Biochemist: Which surface does the nanobody cover? The target is a bacterial DUF2283 domain-containing protein, and both chains are numbered sequentially, with no antibody scheme.

Target: MKFHYYPETDSLYIDLAERPSAESREVAPGVVLDFDAEGRLVGIDIDHASQVADLSRLEAVELPLASLSLER

Starting nanobody: QVQLQESGGGLVQAGGSLRLSCAASGRTDSLFTMGWFRQAPGKEREFVAAINLYDGTTYDADSVKGRFAISRDNAKNTVYLQMNSLKPEDTAVYYCAAAERYRVGITESQYDYWGQGTQVTVSS

Computed backbone of the complex, before any changes:
């Protein structure tokens, strides 16, 4: 699972799977779900992300992590 | 807002190669994805290849996998389609497309901007 923040547009993409998208659906203003050709969720696109969440903190509780990577 | 200009089309013999280019101009800082679709005479427009402009991830249609490669220019908002081992069935008008959405899409409706197309003709 990857988190991509794009300061130029203040958007956050949550990358759940590597498969391409065949359908996208806006489920709330500024929140779009991407689905593959089989209807499986592959990503979540959040606009105005700094207005929606505190991007300076990330807490994970009980995630079964094998590894964690922070890149710039 | 965003303009796409294709170039590099032409006539080529079967087995040959071509490299298509697409330059994006205007408000390009919101673009995340660029790609190529094609339309042969009498057929619907079909997905060929696309690239995420930020991480370089690519996806190719099965019909061109191993023969075509999409790439990007880091210095400019330009993408390329290297087409090798061309076949007569690759004959089509090739359209550049771009999207403000991060996830590479394979469906026309997922792309916000389109070029006017460039003709590729592969002779036997």
């Amino acid at each position: 699972m990857k988190f991509h923040y794009y300061p130029e547009t203040d958007s956050l993409y949550i990358d759940l799977a590597e498969r391409p998208s065949a359908e996208s659906r806006e489920v709330a203003p500024g929140v779009v779900l991407d689905f593959d050709a089989e209807g499986r969720l592959v990503g979540i696109d959040i606009d105005h992300a700094s207005q929606v969440a505190d991007l300076s903190r990330l807490e994970a509780v009980e995630l079964p992590l094998a590894s964690l990577s922070l890149e710039r | 807002q965003v303009q796409l200009q294709e170039s590099g089309g032409g006539l080529v013999q079967a087995g040959g190669s071509l490299r298509l280019s697409c330059a994006a101009s205007g408000r390009t800082d919101s673009l995340f994805t660029m790609g190529w679709f094609r339309q042969a005479p009498g057929k619907e427009r079909e997905f060929v290849a696309a690239i995420n402009l930020y991480d370089g991830t690519t996806y190719d249609a099965d019909s061109v996998k191993g023969r075509f490669a999409i790439s990007r220019d880091n210095a400019k908002n330009t993408v390329y389609l290297q087409m090798n081992s061309l076949k007569p069935e690759d004959t089509a008008v090739y359209y550049c497309a771009a999207a403000e959405r991060y996830r590479v899409g394979i469906t026309e409706s997922q792309y916000d901007y389109w070029g006017q197309g460039t003709q590729v003709t592969v002779s036997s």

Structural biologist: It covers two neighbouring patches of the target: a strand face bearing His4, Tyr6, Tyr13 and Asp15, and a stretch running from loop into strand between Ala17 and Ser24. CDR1 and CDR2 approach Tyr6, while CDR3 spans both patches. Every structure and binding effect we discuss is computed, not measured.

Biochemist: I'm tempted to drop Y54F, in CDR2, from the panel. Would that mean missing a better binder?

Structural biologist: No, it is predicted to bind about the same. The binder's Tyr54 rests against the target's Tyr6, whereas phenylalanine makes no lasting contact, so that packing seems to matter little here. The starting design remains our template, the best so far.

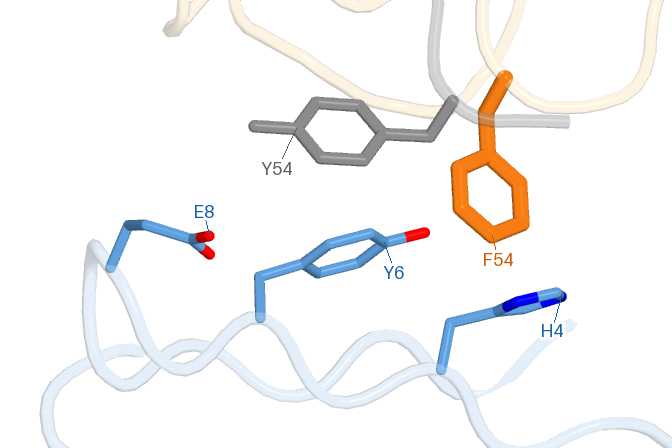
Y54F near the target's His4, Tyr6 and Glu8, with the old side chain gray, the new one orange and target residues blue. Throughout, dashed lines are the polar contacts of just the one model drawn; some don't hold up in repeat predictions, and the text doesn't count them.

Biochemist: Does V104D, in CDR3, improve binding, or is it a liability?

Structural biologist: It's a predicted liability. The binder's Val104 makes a backbone-to-backbone hydrogen bond with the target's Ser21, and with aspartate the complex cannot be modelled reliably. Aspartate has the same backbone groups, so the trouble may be the cost of stripping water from a charge so near the target.

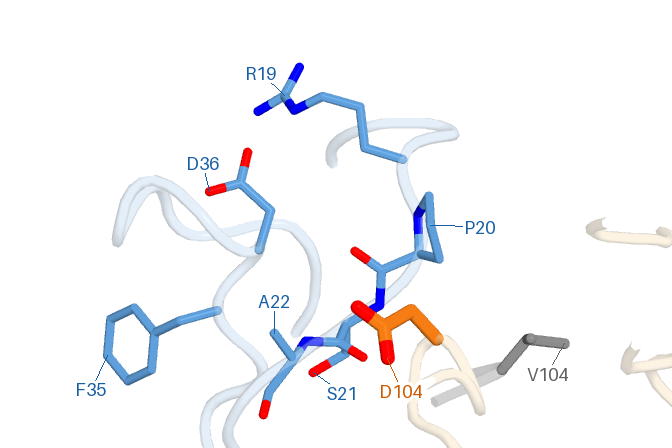
V104D laid onto the template's pose, with the target's Arg19, Pro20, Ser21, Ala22, Phe35 and Asp36.

Biochemist: Would Q110S, also in CDR3, be a gain or a loss for binding?

Structural biologist: A loss, by prediction. The binder's Gln110 hydrogen-bonds to the target's Ser21 and Ser24 and lies against Ser21 and Ala22. The serine variant has no dependable placement, so I can only infer that the shorter side chain fails to span those partners.

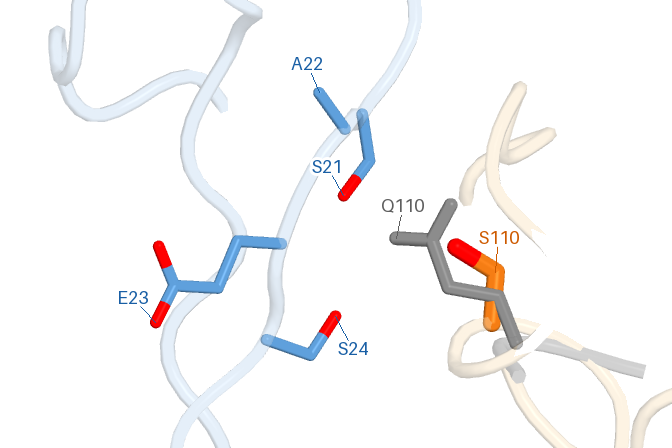
Q110S beside the target's Ser21, Ala22, Glu23 and Ser24.

Biochemist: Does D55Y, in CDR2, confer improved recognition of the target?

Structural biologist: Yes, predicted recognition improves. The binder's Asp55 has no persistent partner, but tyrosine hydrogen-bonds to the target's His4, probably thanks to its longer reach. The binder's Tyr54 also shifts from Tyr6 onto His4, while its Tyr102 stops packing there. This variant becomes the template.

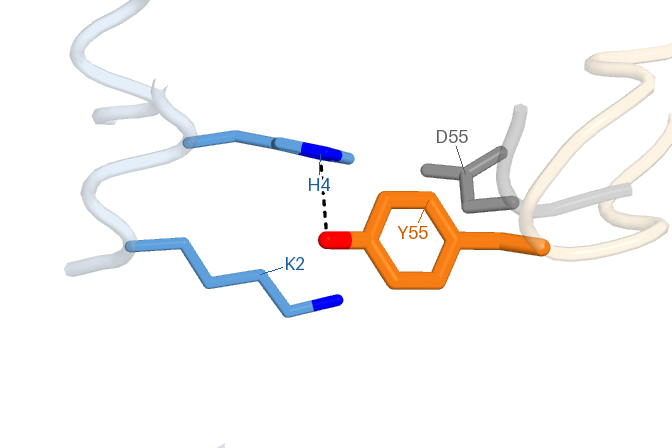
D55Y with the target's Lys2 and His4.

Biochemist: Does Y102N, in CDR3, make the binder–target association less stable?

Structural biologist: Yes, the modelled association is less stable. Like Tyr102, asparagine sits against the target's Tyr6 and Tyr13, and it even adds hydrogen bonds to Ser11 and Asp45. Those bonds may merely replace bonds to water, while a small amide probably fills the site less well than tyrosine.

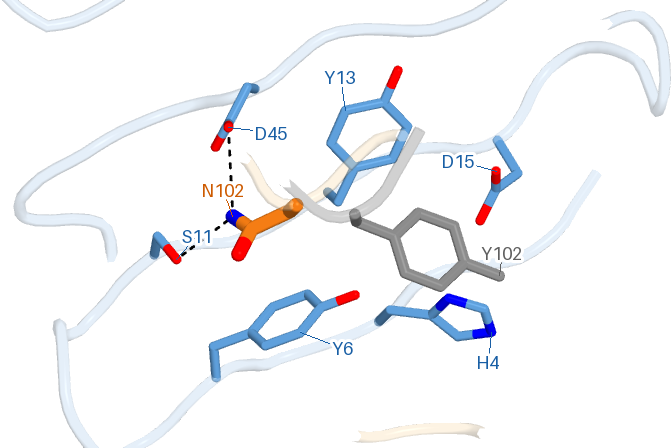
Y102N among the target's His4, Tyr6, Ser11, Tyr13, Asp15 and Asp45.

Biochemist: Would I miss a better binder by dropping Y54I?

Structural biologist: No, drop it; predicted binding declines. The template's Tyr54 leans on the target's His4, and isoleucine holds no contact, although the binder's Tyr102 returns to His4. A short, branched side chain may be a poor substitute for a flat ring.

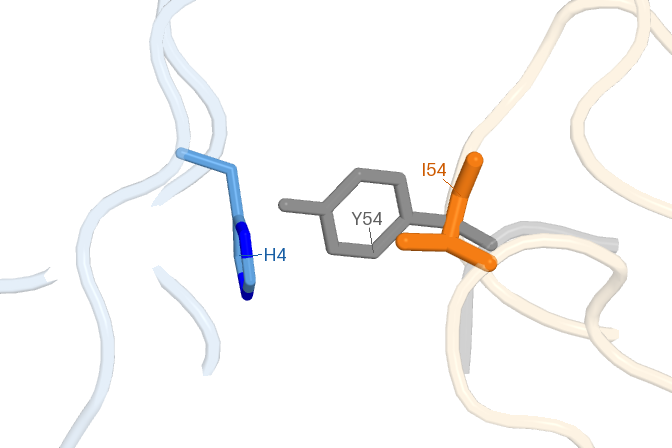
Y54I beside the target's His4.

Biochemist: Is Y55S an improvement or a liability?

Structural biologist: A liability, in the predictions. Serine loses Tyr55's hydrogen bond to the target's His4, and the binder's Tyr54 leaves His4 too, with Tyr102 packing there instead. A hydroxyl alone seems insufficient without the ring that carries it out to the target.

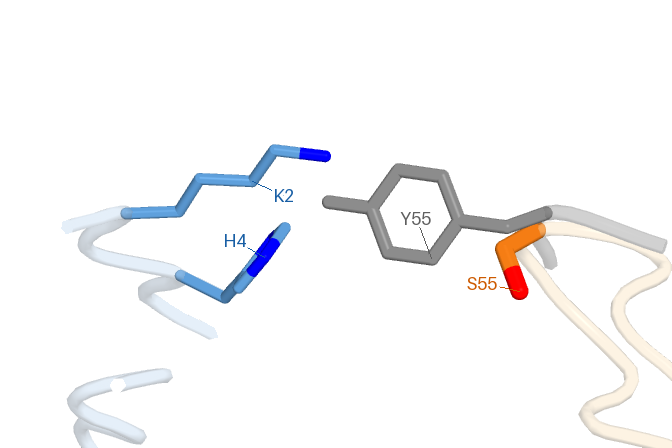
Y55S with the target's Lys2 and His4.

Biochemist: Would Y54M be a gain or a loss?

Structural biologist: A predicted loss. Methionine lies against the target's His4 just as tyrosine does, so the contacts don't explain it. Since phenylalanine is tolerated in the starting design and both aliphatic replacements fare worse in this template, I infer a preference for a ring.

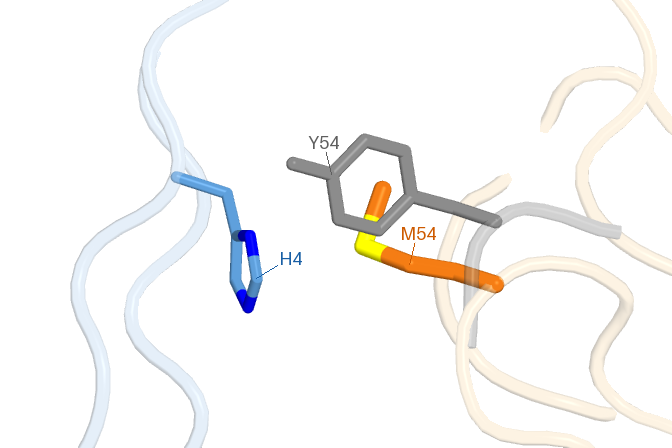
Y54M next to the target's His4.

Biochemist: Does Y102F improve recognition?

Structural biologist: No, computed recognition worsens. Phenylalanine keeps the packing against the target's Tyr6 and Tyr13, leaving no obvious cause. Taken with the asparagine variant, this suggests the binder's position 102 benefits from having both a ring and a polar tip.

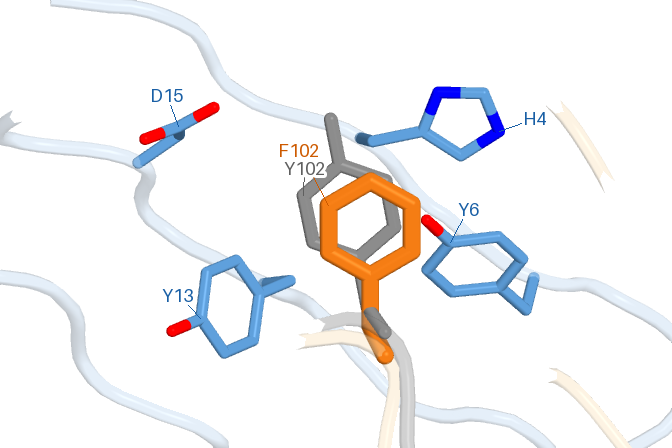
Y102F among the target's His4, Tyr6, Tyr13 and Asp15.

Biochemist: Does combining D29S in CDR1 with Y55S make the association less stable?

Structural biologist: Yes, it is expected to be less stable. The binder's Ser29 finds a hydrogen bond to the target's Glu8, where Asp29 has no partner. But the binder's positions 54 and 55 again lose His4, and its Arg103 loses a bond to the target's Arg19 backbone. Y55S is unfavorable alone, and D29S doesn't rescue it.

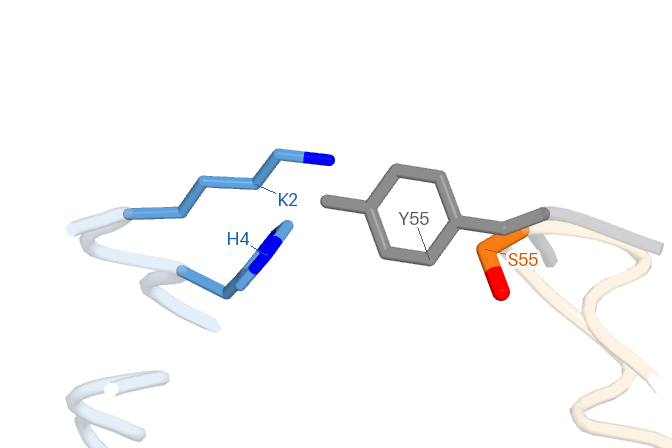
The Y55S substitution of this pair, with the target's Lys2 and His4.

Biochemist: Suppose I drop the variant with S30H in CDR1 and R103K in CDR3. Would I miss a better binder?

Structural biologist: Yes, keep it; it is predicted to bind better. The binder's His30 just grazes the target's Thr9, where Ser30 makes no lasting contact. Lys103 preserves arginine's salt bridge to the target's Asp15, its bonds to the Ala17 and Arg19 backbones, and its packing on Tyr13, Asp34 and Val42. It trades Ser21 packing for Pro20 and gives up hydrogen bonds to Tyr13 and the Val42 backbone. The contacts don't clearly explain the gain, and neither substitution can be credited separately. Both enter the template.

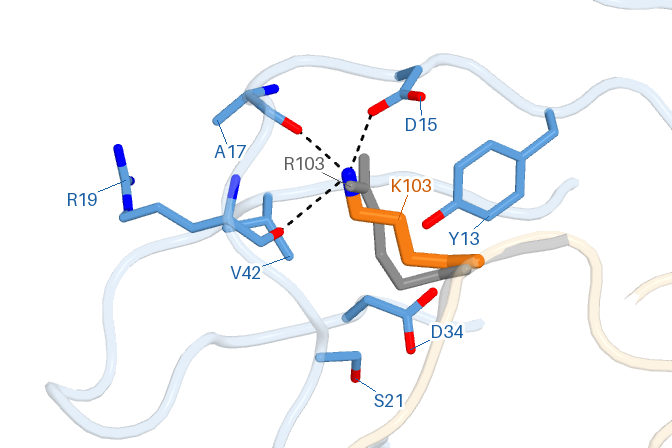
R103K among the target's Tyr13, Asp15, Ala17, Arg19, Ser21, Asp34 and Val42.

Biochemist: Does G105T, in CDR3, improve binding, or is it a liability?

Structural biologist: It improves predicted binding. The binder's Gly105 only brushes the target's Ser21, whereas threonine nestles against it and hydrogen-bonds to its backbone. Nearby, the binder's Lys103 gains packing on Ser21 and its Thr107 on Ala22, though Lys103 leaves Asp34 and Gln110 loses its bond to Ser21. Threonine may also steady the loop, being less flexible than glycine. The template now includes it.

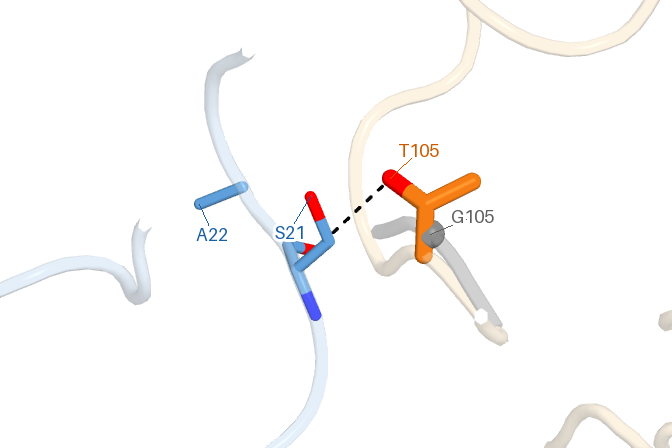
G105T beside the target's Ser21 and Ala22.

Biochemist: Would L31I in CDR1 with T107G in CDR3 be a gain or a loss?

Structural biologist: Neither one, by prediction. Neither side chain at the binder's position 31 engages the target. Glycine gives up Thr107's packing and backbone hydrogen bond at the target's Ala22, and the binder's Val104 leaves Pro20. However, its Gln110 regains the Ser21 bond and reaches Glu23, which may compensate. The template stands.

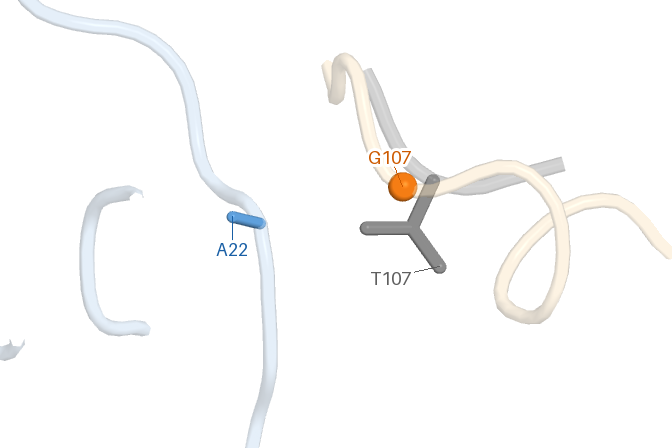
T107G next to the target's Ala22.

Biochemist: Does T33S in CDR1, together with Y54F, confer improved recognition?

Structural biologist: No, predicted recognition is about the same. The binder's position 33 stays out of contact. Its Tyr54, in this template, lies on the target's Tyr6 and hydrogen-bonds to Glu8, while phenylalanine settles on His4. The binder's Phe32 and Asn52 lose their contacts around Tyr6, but its Tyr55 gains Lys2 packing and a His4 bond, and its Tyr59 bonds to the Glu18 backbone. The exchange appears even, so the template is unchanged.

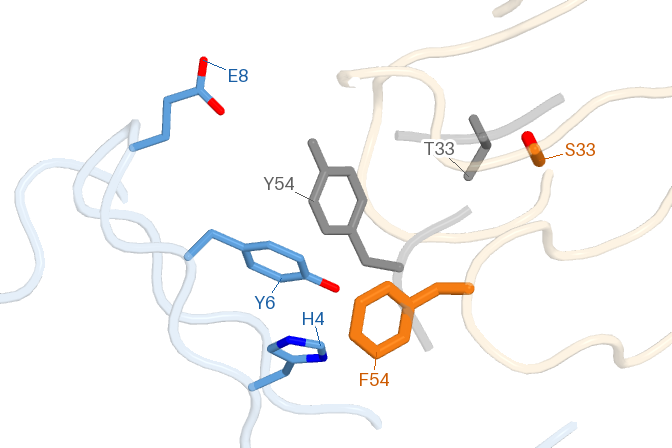
Y54F and T33S, with the target's His4, Tyr6 and Glu8.

Biochemist: Does D29F paired with T107G destabilize the association?

Structural biologist: Yes, the computed association is less stable. The binder's Phe29 finds no partner, just like aspartate, and Gly107 again loosens the hold on the target's Ala22, with similar shifts at the binder's Val104 and Gln110. Since T107G is tolerated alongside L31I, I suspect the unpartnered hydrophobic ring, but D29F is never seen alone.

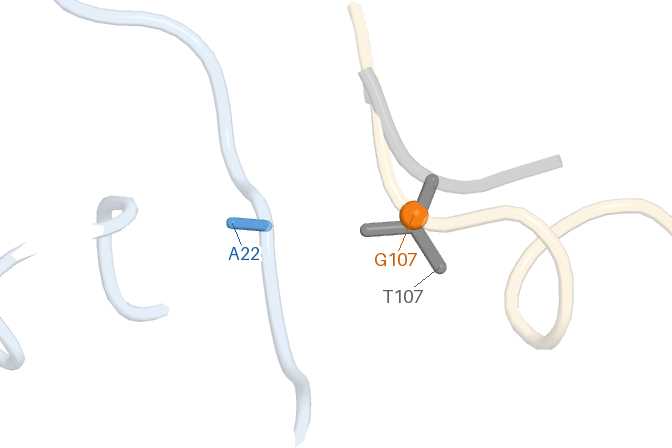
The T107G substitution of this pair, with the target's Ala22.

Biochemist: I'm tempted to drop F32L, in CDR1. Would that mean missing a better binder?

Structural biologist: No, drop it; predicted binding declines sharply. The binder's Phe32 rests on the target's Tyr6 and Thr9, and leucine keeps only Tyr6. CDR2 changes too: Asn52 loses its bond to the target's Tyr6, Tyr54 moves from Tyr6 to His4, and Tyr55 loses its bond to the Tyr5 backbone. The ring probably helps seat both loops against this strand.

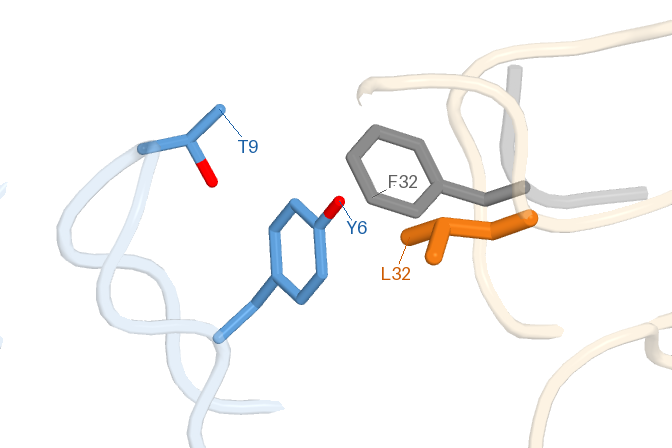
F32L with the target's Tyr6 and Thr9.

Biochemist: Which design is best overall?

Structural biologist: The template carrying S30H, D55Y, R103K and G105T. It is predicted to bind far better than the start, though its modelled interface is only moderately certain.

Its sequence: QVQLQESGGGLVQAGGSLRLSCAASGRTDHLFTMGWFRQAPGKEREFVAAINLYYGTTYDADSVKGRFAISRDNAKNTVYLQMNSLKPEDTAVYYCAAAERYKVTITESQYDYWGQGTQVTVSS

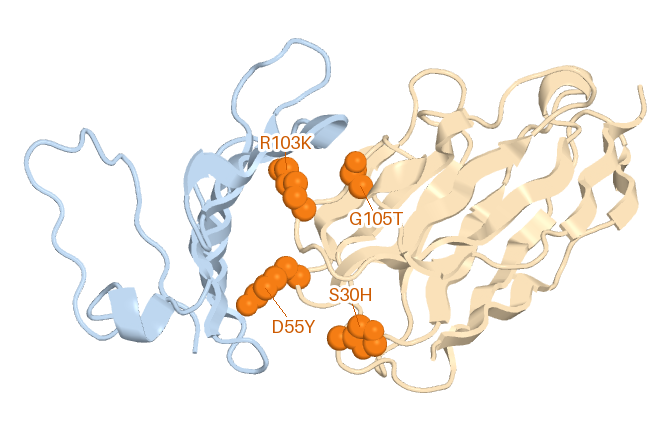
The whole final complex, with the target pale blue, the binder pale orange and side chains that differ from the start as orange spheres.

Biochemist: So what does this target want from a binder?

Structural biologist: The predictions favor aromatic side chains over the target's His4, Tyr6 and Tyr13: phenylalanine at binder position 32, tyrosine at 55 and 102, and either ring at 54. They favor a positive charge at 103, here lysine, facing the target's Asp15. Along the target's Pro20 to Ser24, they favor backbone pairing through the binder's Val104 and Ile106, a small hydrogen-bonding threonine at 105, and glutamine's reach at 110.

They disfavor replacing those rings with aliphatic or small polar side chains, removing the hydroxyl at 102, putting aspartate at 104, or shortening 110 to serine. An extra hydrogen bond is a poor reason to give up a well-placed ring.